Engineer: The target is the thiosulfate oxidation carrier complex protein SoxZ: MAAPANRKWKAWINVMPGASPAIHVTGEVETRAGNLVPKLKMTVPQGINPAILMLDLTIVKKGDVGTDDVAYRKVAYRKPARKGQYTEVDIFYEKSIITRVKVTEAN

The starting nanobody, numbered sequentially along the chain, is: QVQLQESGGGLVQAGGSLRLSCAASGSISDDMFTTWYRQAPGKQREWVATMYPGDIPIYASSVEGRFTLSRDNAKNTVYLQMNSLKPEDTAVYYCNLENPASGYWGQGTQVTVSS

Folding the sequences together gives this model.
């Protein structure tokens, strides 16, 4: 199946003192209805390169009724992580890669 | 600088509800996002929920379905509506506000759920 349209991926780890030590991933995924919500979860198993975080994108139906509108819906993921742990996030839909996102630790 | 003030904690019986507020003041940027953590006595701080820019909430599995995040942008305030509270939800709840380059913490608000 073709992956849904998707855009605006960002991945980062905040390296400032006092920040929560986590990797954050955000993006937008097109779905056909307001109750069709994109979700990210950790791919099981992960790949052999420990610097790459692999995530699975799924579309989850919330409730029985949604608006019948095609729009980009926002998605996020977070996971505990240390400075420098990840350099890249690979996002998959139905076992196929849909994007590779560089991890920033910028100020 | 940013200052955060949590409020809305208190004592409630199991099954009850509370709404926590995290009010931010100071130099707020639009890429900042709010996270709620909690810490029970003798335990490590635990992630509860995060509201990313653009109103994207995510929840820990232990609270999903019971807790709901919302935002009032005019007041720079994020709310945590806590329903169906359980004794194991007892903790000091902290809000954190951060973006990729900065992070700030509130002082915490106590939530106590009696059986």
């Amino acid at each position: 199946m073709a992956a849904p349209a998707n855009r605006k991926w960002k991945a980062w780890i905040n390296v400032m003192p006092g920040a929560s030590p986590a990797i954050h991933v955000t993006g937008e995924v097109e779905t056909r209805a307001g109750n069709l919500v994109p979700k990210l979860k950790m791919t099981v198993p992960q790949g052999i390169n420990p610097a790459i975080l692999m995530l699975d994108l799924t579309i989850v139906k919330k409730g029985d009724v949604g608006t019948d509108d095609v729009a980009y819906r926002k998605v996020a993921y977070r996971k505990p992580a240390r400075k420098g742990q990840y350099t890249e996030v690979d996002i998959f839909y139905e076992k196929s890669i849909i994007t590779r996102v560089k991890v920033t630790e910028a100020n | 600088q940013v200052q955060l003030q949590e409020s809305g904690g208190g004592l409630v019986q199991a099954g009850g509800s509370l709404r926590l507020s995290c009010a931010a003041s100071g130099s707020i940027s639009d890429d900042m996002f709010t996270t709620w953590y909690r810490q029970a006595p003798g335990k490590q701080r635990e992630w509860v929920a995060t509201m990313y820019p653009g109103d994207i909430p995510i929840y820990a599995s232990s609270v999903e379905g019971r807790f709901t995040l919302s935002r009032d942008n005019a007041k720079n305030t994020v709310y945590l509506q806590m329903n169906s509270l359980k004794p194991e939800d007892t903790a000091v709840y902290y809000c954190n506000l951060e973006n990729p380059a900065s992070g700030y913490w509130g002082q915490g608000t106590q939530v106590t759920v009696s059986s």

Analyst: Every structure and every change in binding discussed here is a prediction, not a measurement.

Engineer: What does Ser102Val, in the binder's CDR3, do?

Analyst: It ranks about the same as the start, which remains the best design so far. Ser102 makes a backbone hydrogen bond to target Asn14, whereas valine only grazes that residue, so the bond appears dispensable.

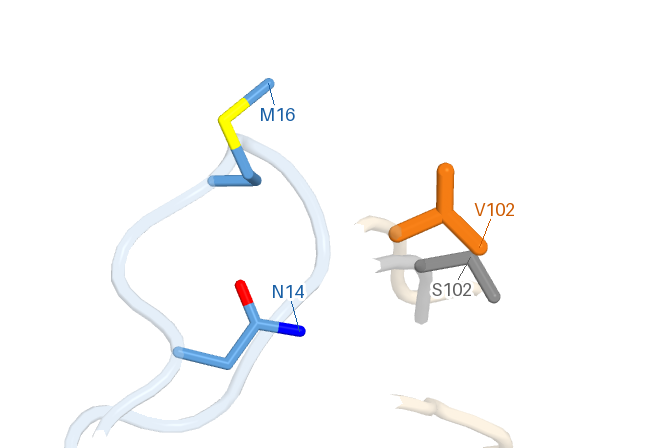
Ser102Val, with the old side chain gray, the new one orange, and target Asn14 and Met16 blue. Dashes in these pictures mark polar contacts in a single prediction; the text goes by what most predictions agree on, which may be fewer bonds.

Engineer: And Tyr52Phe, in CDR2?

Analyst: That mutant ranks far worse. Tyrosine lies against target Trp12, His24, Thr26 and Ala76 and hydrogen-bonds to His24. Phenylalanine, lacking the hydroxyl, loses that bond and the Trp12 contact, and the binder shifts, giving up its backbone bonds to target Asn14. The hydroxyl may help seat a ring here.

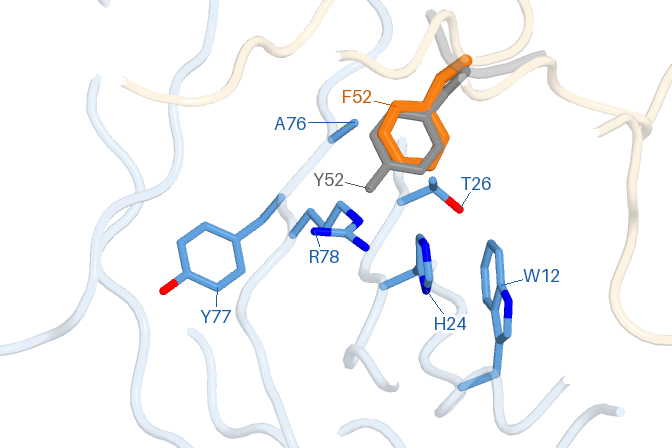
Tyr52Phe, with target Trp12, His24, Thr26 and Ala76.

Engineer: How does Ile58Pro, also in CDR2, fare?

Analyst: It ranks much worse. Isoleucine rests on the target strand at Ala76, Tyr77 and Arg78, while proline makes no lasting contact and the pose moves. Lost packing and proline's constrained backbone could both contribute.

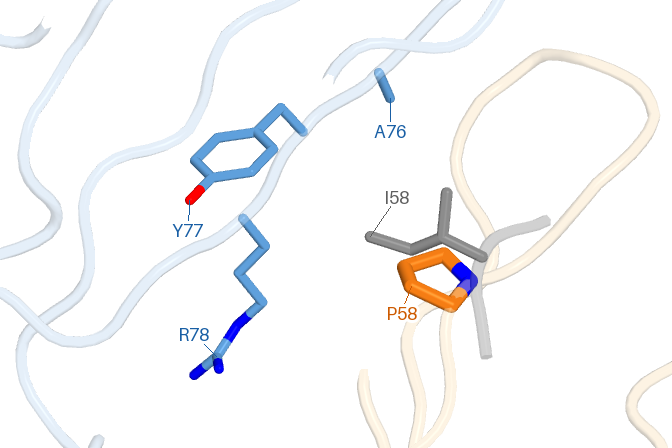
Ile58Pro beside target Ala76, Tyr77 and Arg78.

Engineer: What about Asn99Asp in CDR3?

Analyst: The ranking hardly moves. The backbone hydrogen bond to target Asn14 disappears, and aspartate finds no steady partner. The binder shifts, and new contacts, such as its Trp105 against target Met16, may compensate.

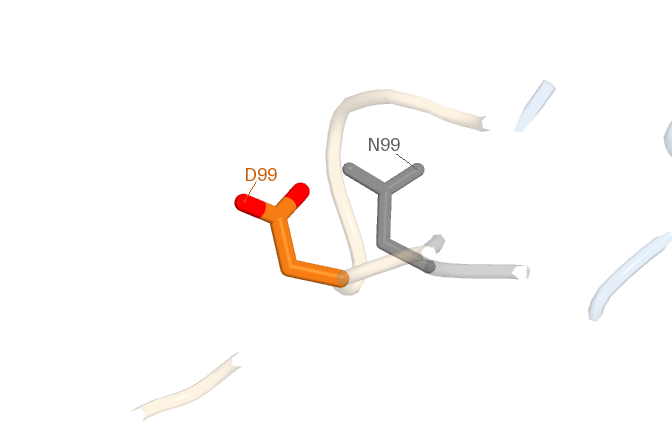
Asn99Asp, with no target residue close enough to draw.

Engineer: What happens with Tyr52Ser in CDR2?

Analyst: This one ranks far worse. Serine removes the ring that lies across target Trp12, His24, Thr26 and Ala76. The mutant cannot be placed reliably on the target, so there are no new contacts to interpret.

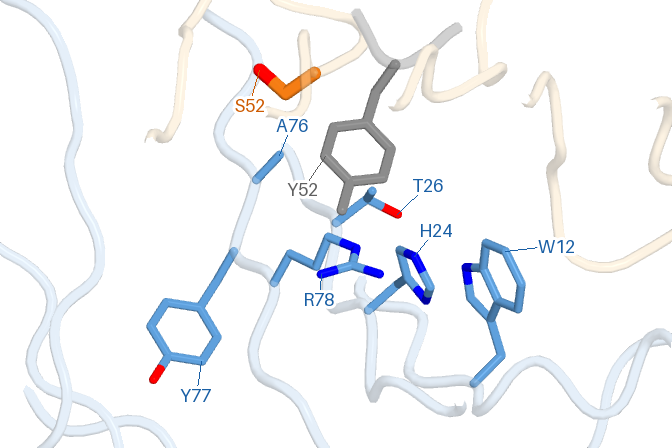
Tyr52Ser, shown with target Trp12, His24, Thr26 and Ala76.

Engineer: And Tyr52Gly at the same position?

Analyst: It ranks level with the best design so far and is not kept. Glycine merely brushes target Ala76, but in a shifted pose binder Asp30 forms a salt bridge with target Lys74, and binder Phe33 meets target Thr26. Tyrosine thus seems replaceable when another arrangement makes up for it.

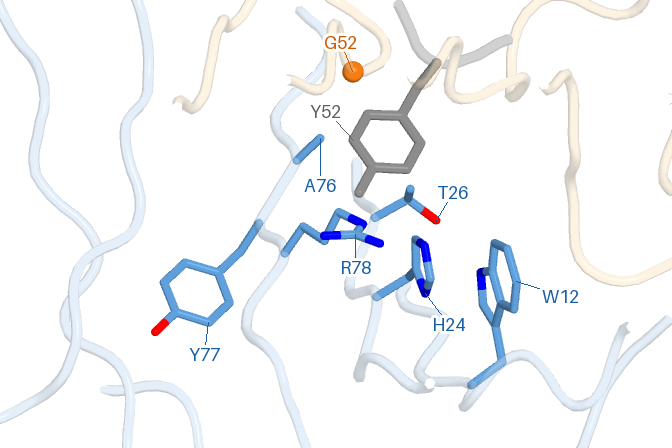
Tyr52Gly, with target Trp12, His24, Thr26 and Ala76.

Engineer: What does Ala101Gly do in CDR3?

Analyst: It leaves the ranking essentially unchanged. Alanine only skims target Asn14, Met16 and Ala106, and glycine has no steady contact, so the methyl group probably contributes little.

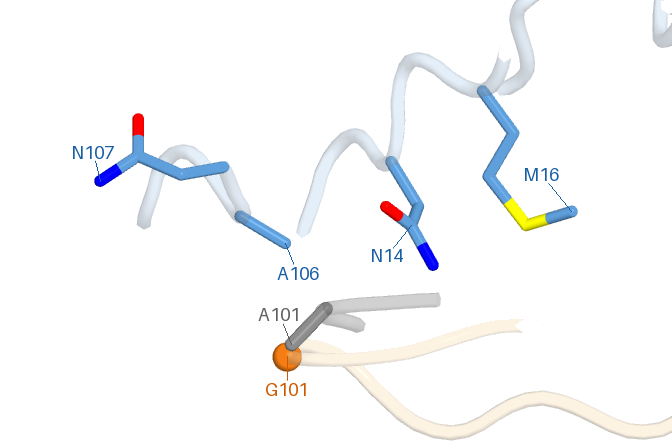
Ala101Gly near target Asn14, Met16, Ala106 and Asn107.

Engineer: How about Gly54Ile in CDR2?

Analyst: The mutant ranks far worse. Isoleucine presses against target Lys74, which glycine scarcely reaches, but the binder loses hydrogen bonds to target Asn14, Gly18 and Ser20. The loop may need glycine's small size or backbone freedom.

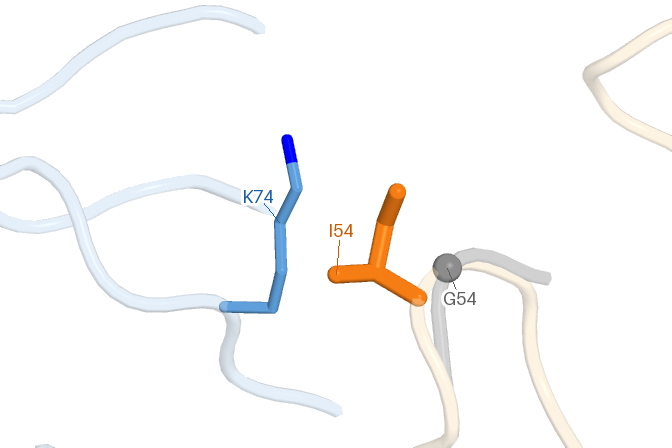
Gly54Ile beside target Lys74.

Engineer: What comes of Ile28Val in CDR1?

Analyst: It ranks about the same. Neither side chain holds a contact with the target. The pose shifts, with binder Tyr52 replacing binder Ile58 against target Arg78, for no clear net effect.

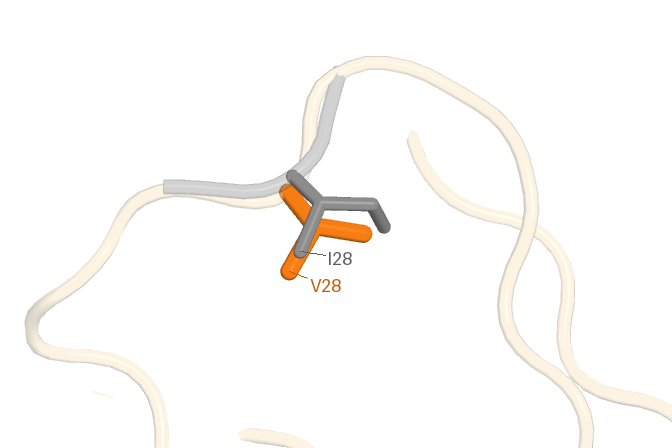
Ile28Val, with the old binder laid onto the new pose and no target residue close enough to draw.

Engineer: And Pro100Val in CDR3?

Analyst: There is no real change in rank. Valine sits against target Trp12 as proline does, suggesting that this contact does not require proline's ring.

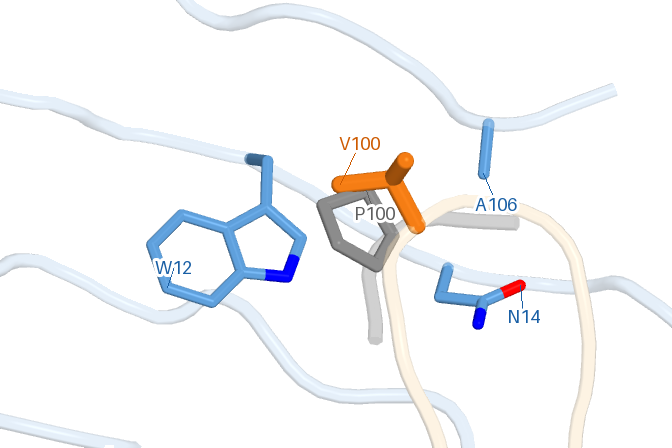
Pro100Val, with target Trp12, Asn14 and Ala106.

Engineer: What about Ser102Pro in that loop?

Analyst: It comes out roughly even. Proline loses the backbone bond to target Asn14 and makes no steady contact of its own. Like valine here, it suggests that the serine is not essential.

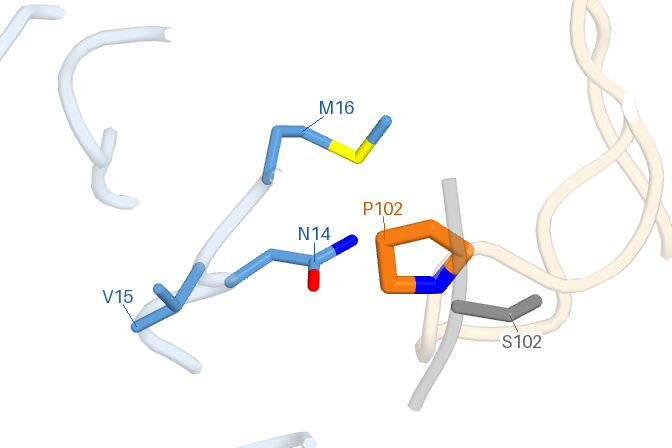
Ser102Pro near target Asn14, Val15 and Met16.

Engineer: How does Gly54Leu in CDR2 fare?

Analyst: It ranks much worse. Like isoleucine, leucine gains packing against target Lys74 while hydrogen bonds to target Asn14, Gly18 and Ser20 go. A new bond from binder Trp105 to the backbone of target Pro17 apparently cannot offset the cost of bulk here.

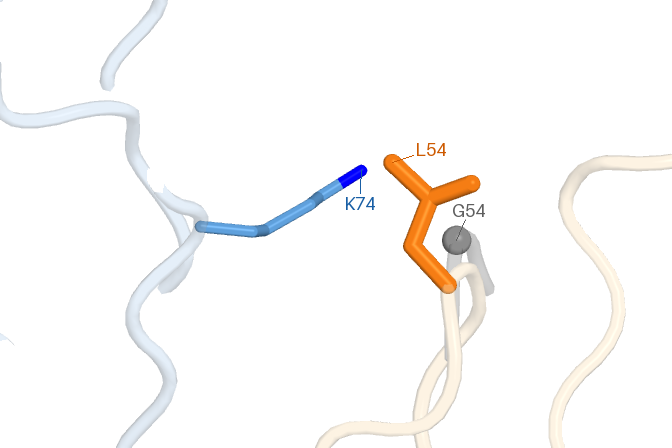
Gly54Leu beside target Lys74.

Engineer: What does Ile56Asp, also in CDR2, do?

Analyst: That mutant ranks far worse. Isoleucine lies against target Lys74 and Val75, whereas aspartate forms salt bridges with target Lys39 and Lys62 in a shifted pose. Binder Tyr52 also loses its bond to target His24. The charge pairs seem a poor substitute for nonpolar packing on this strand.

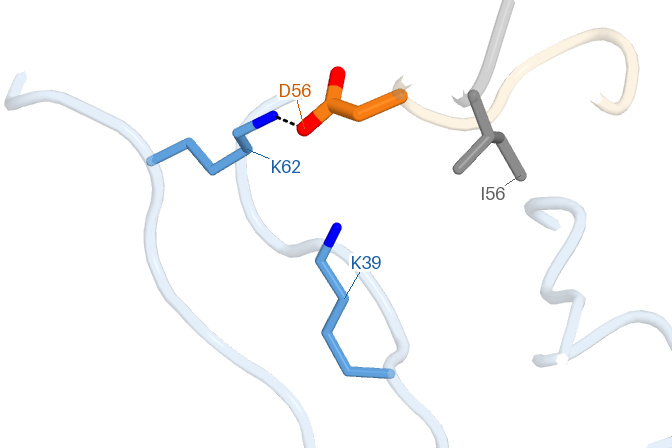
Ile56Asp with target Lys39 and Lys62, the old binder laid onto the new pose.

Engineer: And Pro100Arg in CDR3?

Analyst: The rank stays about where it is. Arginine keeps the contact with target Trp12 and adds a hydrogen bond to target Thr104, with no evident benefit.

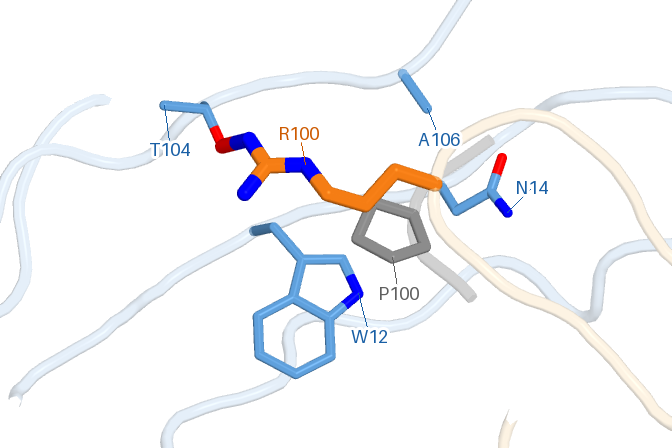
Pro100Arg, with target Trp12, Asn14, Thr104 and Ala106.

Engineer: What happens with Asn99Glu, next door?

Analyst: It ranks on a par with the start, still the best design so far. Like aspartate, glutamate gives up the backbone bond to target Asn14 and has no lasting partner. A new salt bridge from binder Asp31 to target Lys10 may help balance the losses.

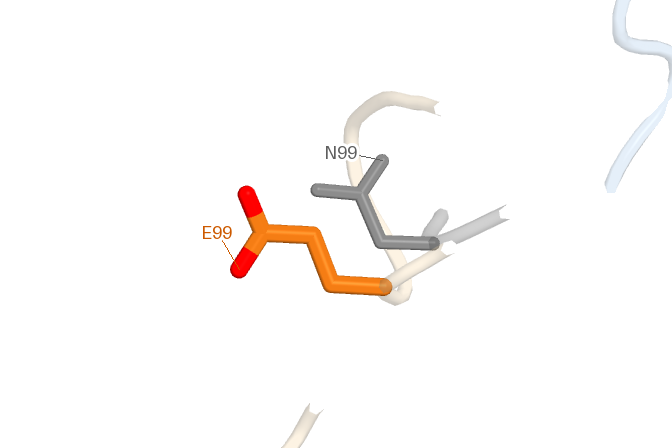
Asn99Glu, with no target residue near enough to show.

Engineer: How about Pro100Glu in the same loop?

Analyst: It ranks better and becomes the best design so far. Glutamate stays against target Trp12 and hydrogen-bonds to target Thr104, but arginine does both without benefit, so that bond alone is no explanation. The negative charge may suit nearby target Lys10. The pose also shifts, moving binder Tyr52's packing from target Trp12 and His24 to Arg78, and bringing binder Pro53 against target Lys74.

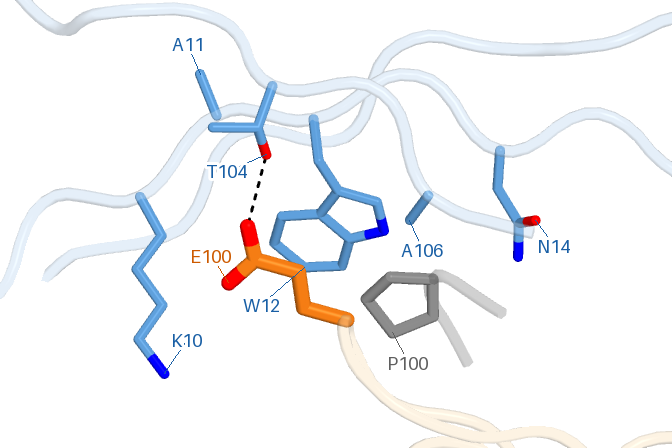
Pro100Glu, with target Lys10, Trp12, Asn14 and Thr104.

Engineer: With Glu100 carried forward, what does Phe33Val in CDR1 do?

Analyst: This mutant ranks better and takes over as the best design so far. Phenylalanine touches target Trp12 and His24, while valine keeps only Trp12. Binder Tyr52 regains its packing against His24, and binder Glu98 hydrogen-bonds to Trp12 and rests on target Asn14, although binder Glu100 loses its bond to target Thr104. The smaller side chain plausibly lets its neighbours settle closer.

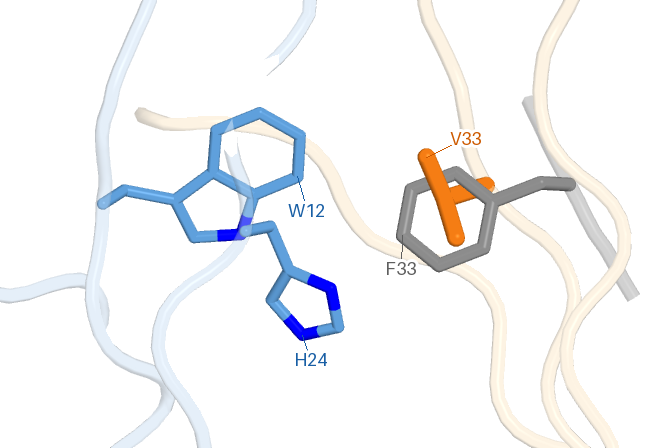
Phe33Val beside target Trp12 and His24.

Engineer: On top of those two mutations, what about Thr50Val in CDR2?

Analyst: It ranks far worse and is dropped. Both residues only graze target Arg78, so the contacts do not explain the result. Threonine's hydroxyl might support the binder's own structure, but that is conjecture.

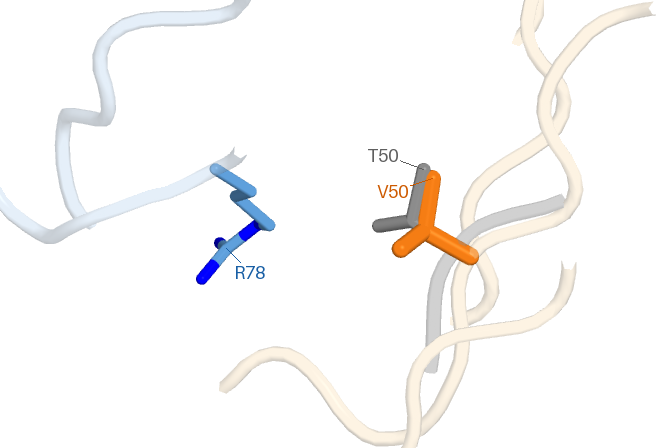
Thr50Val near target Arg78.

Engineer: Which design is best overall?

Analyst: The one carrying Pro100Glu and Phe33Val, which ranks far better than the start and has a confidently predicted interface: QVQLQESGGGLVQAGGSLRLSCAASGSISDDMVTTWYRQAPGKQREWVATMYPGDIPIYASSVEGRFTLSRDNAKNTVYLQMNSLKPEDTAVYYCNLENEASGYWGQGTQVTVSS

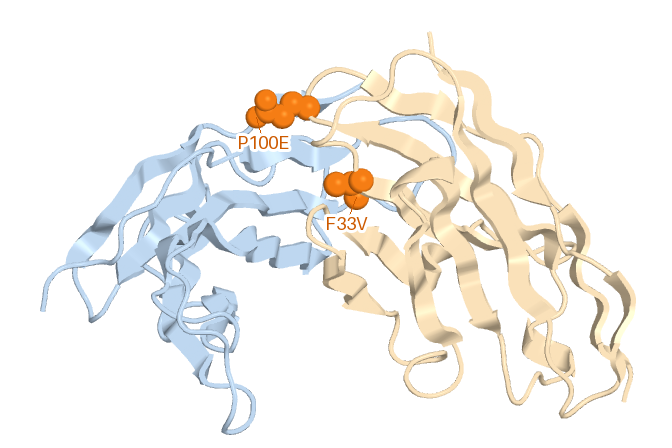
The whole final complex, with the target pale blue, the binder pale orange, and the Phe33Val and Pro100Glu side chains as orange spheres.

Engineer: What does this target want from a binder?

Analyst: The predictions favor compact packing across the target's strands, with acidic side chains alongside. Around target Trp12, they prefer valine to phenylalanine at binder position 33, and glutamate to proline, valine or arginine at 100. In the final model, binder Glu100 lies against target Lys10 and Trp12, binder Asp31 pairs with that lysine, and binder Glu98 hydrogen-bonds to target Trp12 and Asn14.

In CDR2, they favor keeping Tyr52, which bonds to target His24 and covers Thr26, Ala76 and Arg78, and nonpolar Ile56 along target Lys74 to Ala76. The binder's framework contributes too, with Trp47 against target Arg78, and Tyr37, Arg45 and Trp105 meeting the target loop from Met16 to Ser20.

The predictions argue against phenylalanine or serine at binder position 52, although glycine is tolerated in another pose. They also disfavor bulky aliphatic residues at 54, aspartate at 56, proline at 58 and valine at 50. The mutations tried at 28, 99, 101 and 102 make little difference. Judge any added contact by what happens to the rest of the interface, since a new hydrogen bond or salt bridge need not improve predicted binding.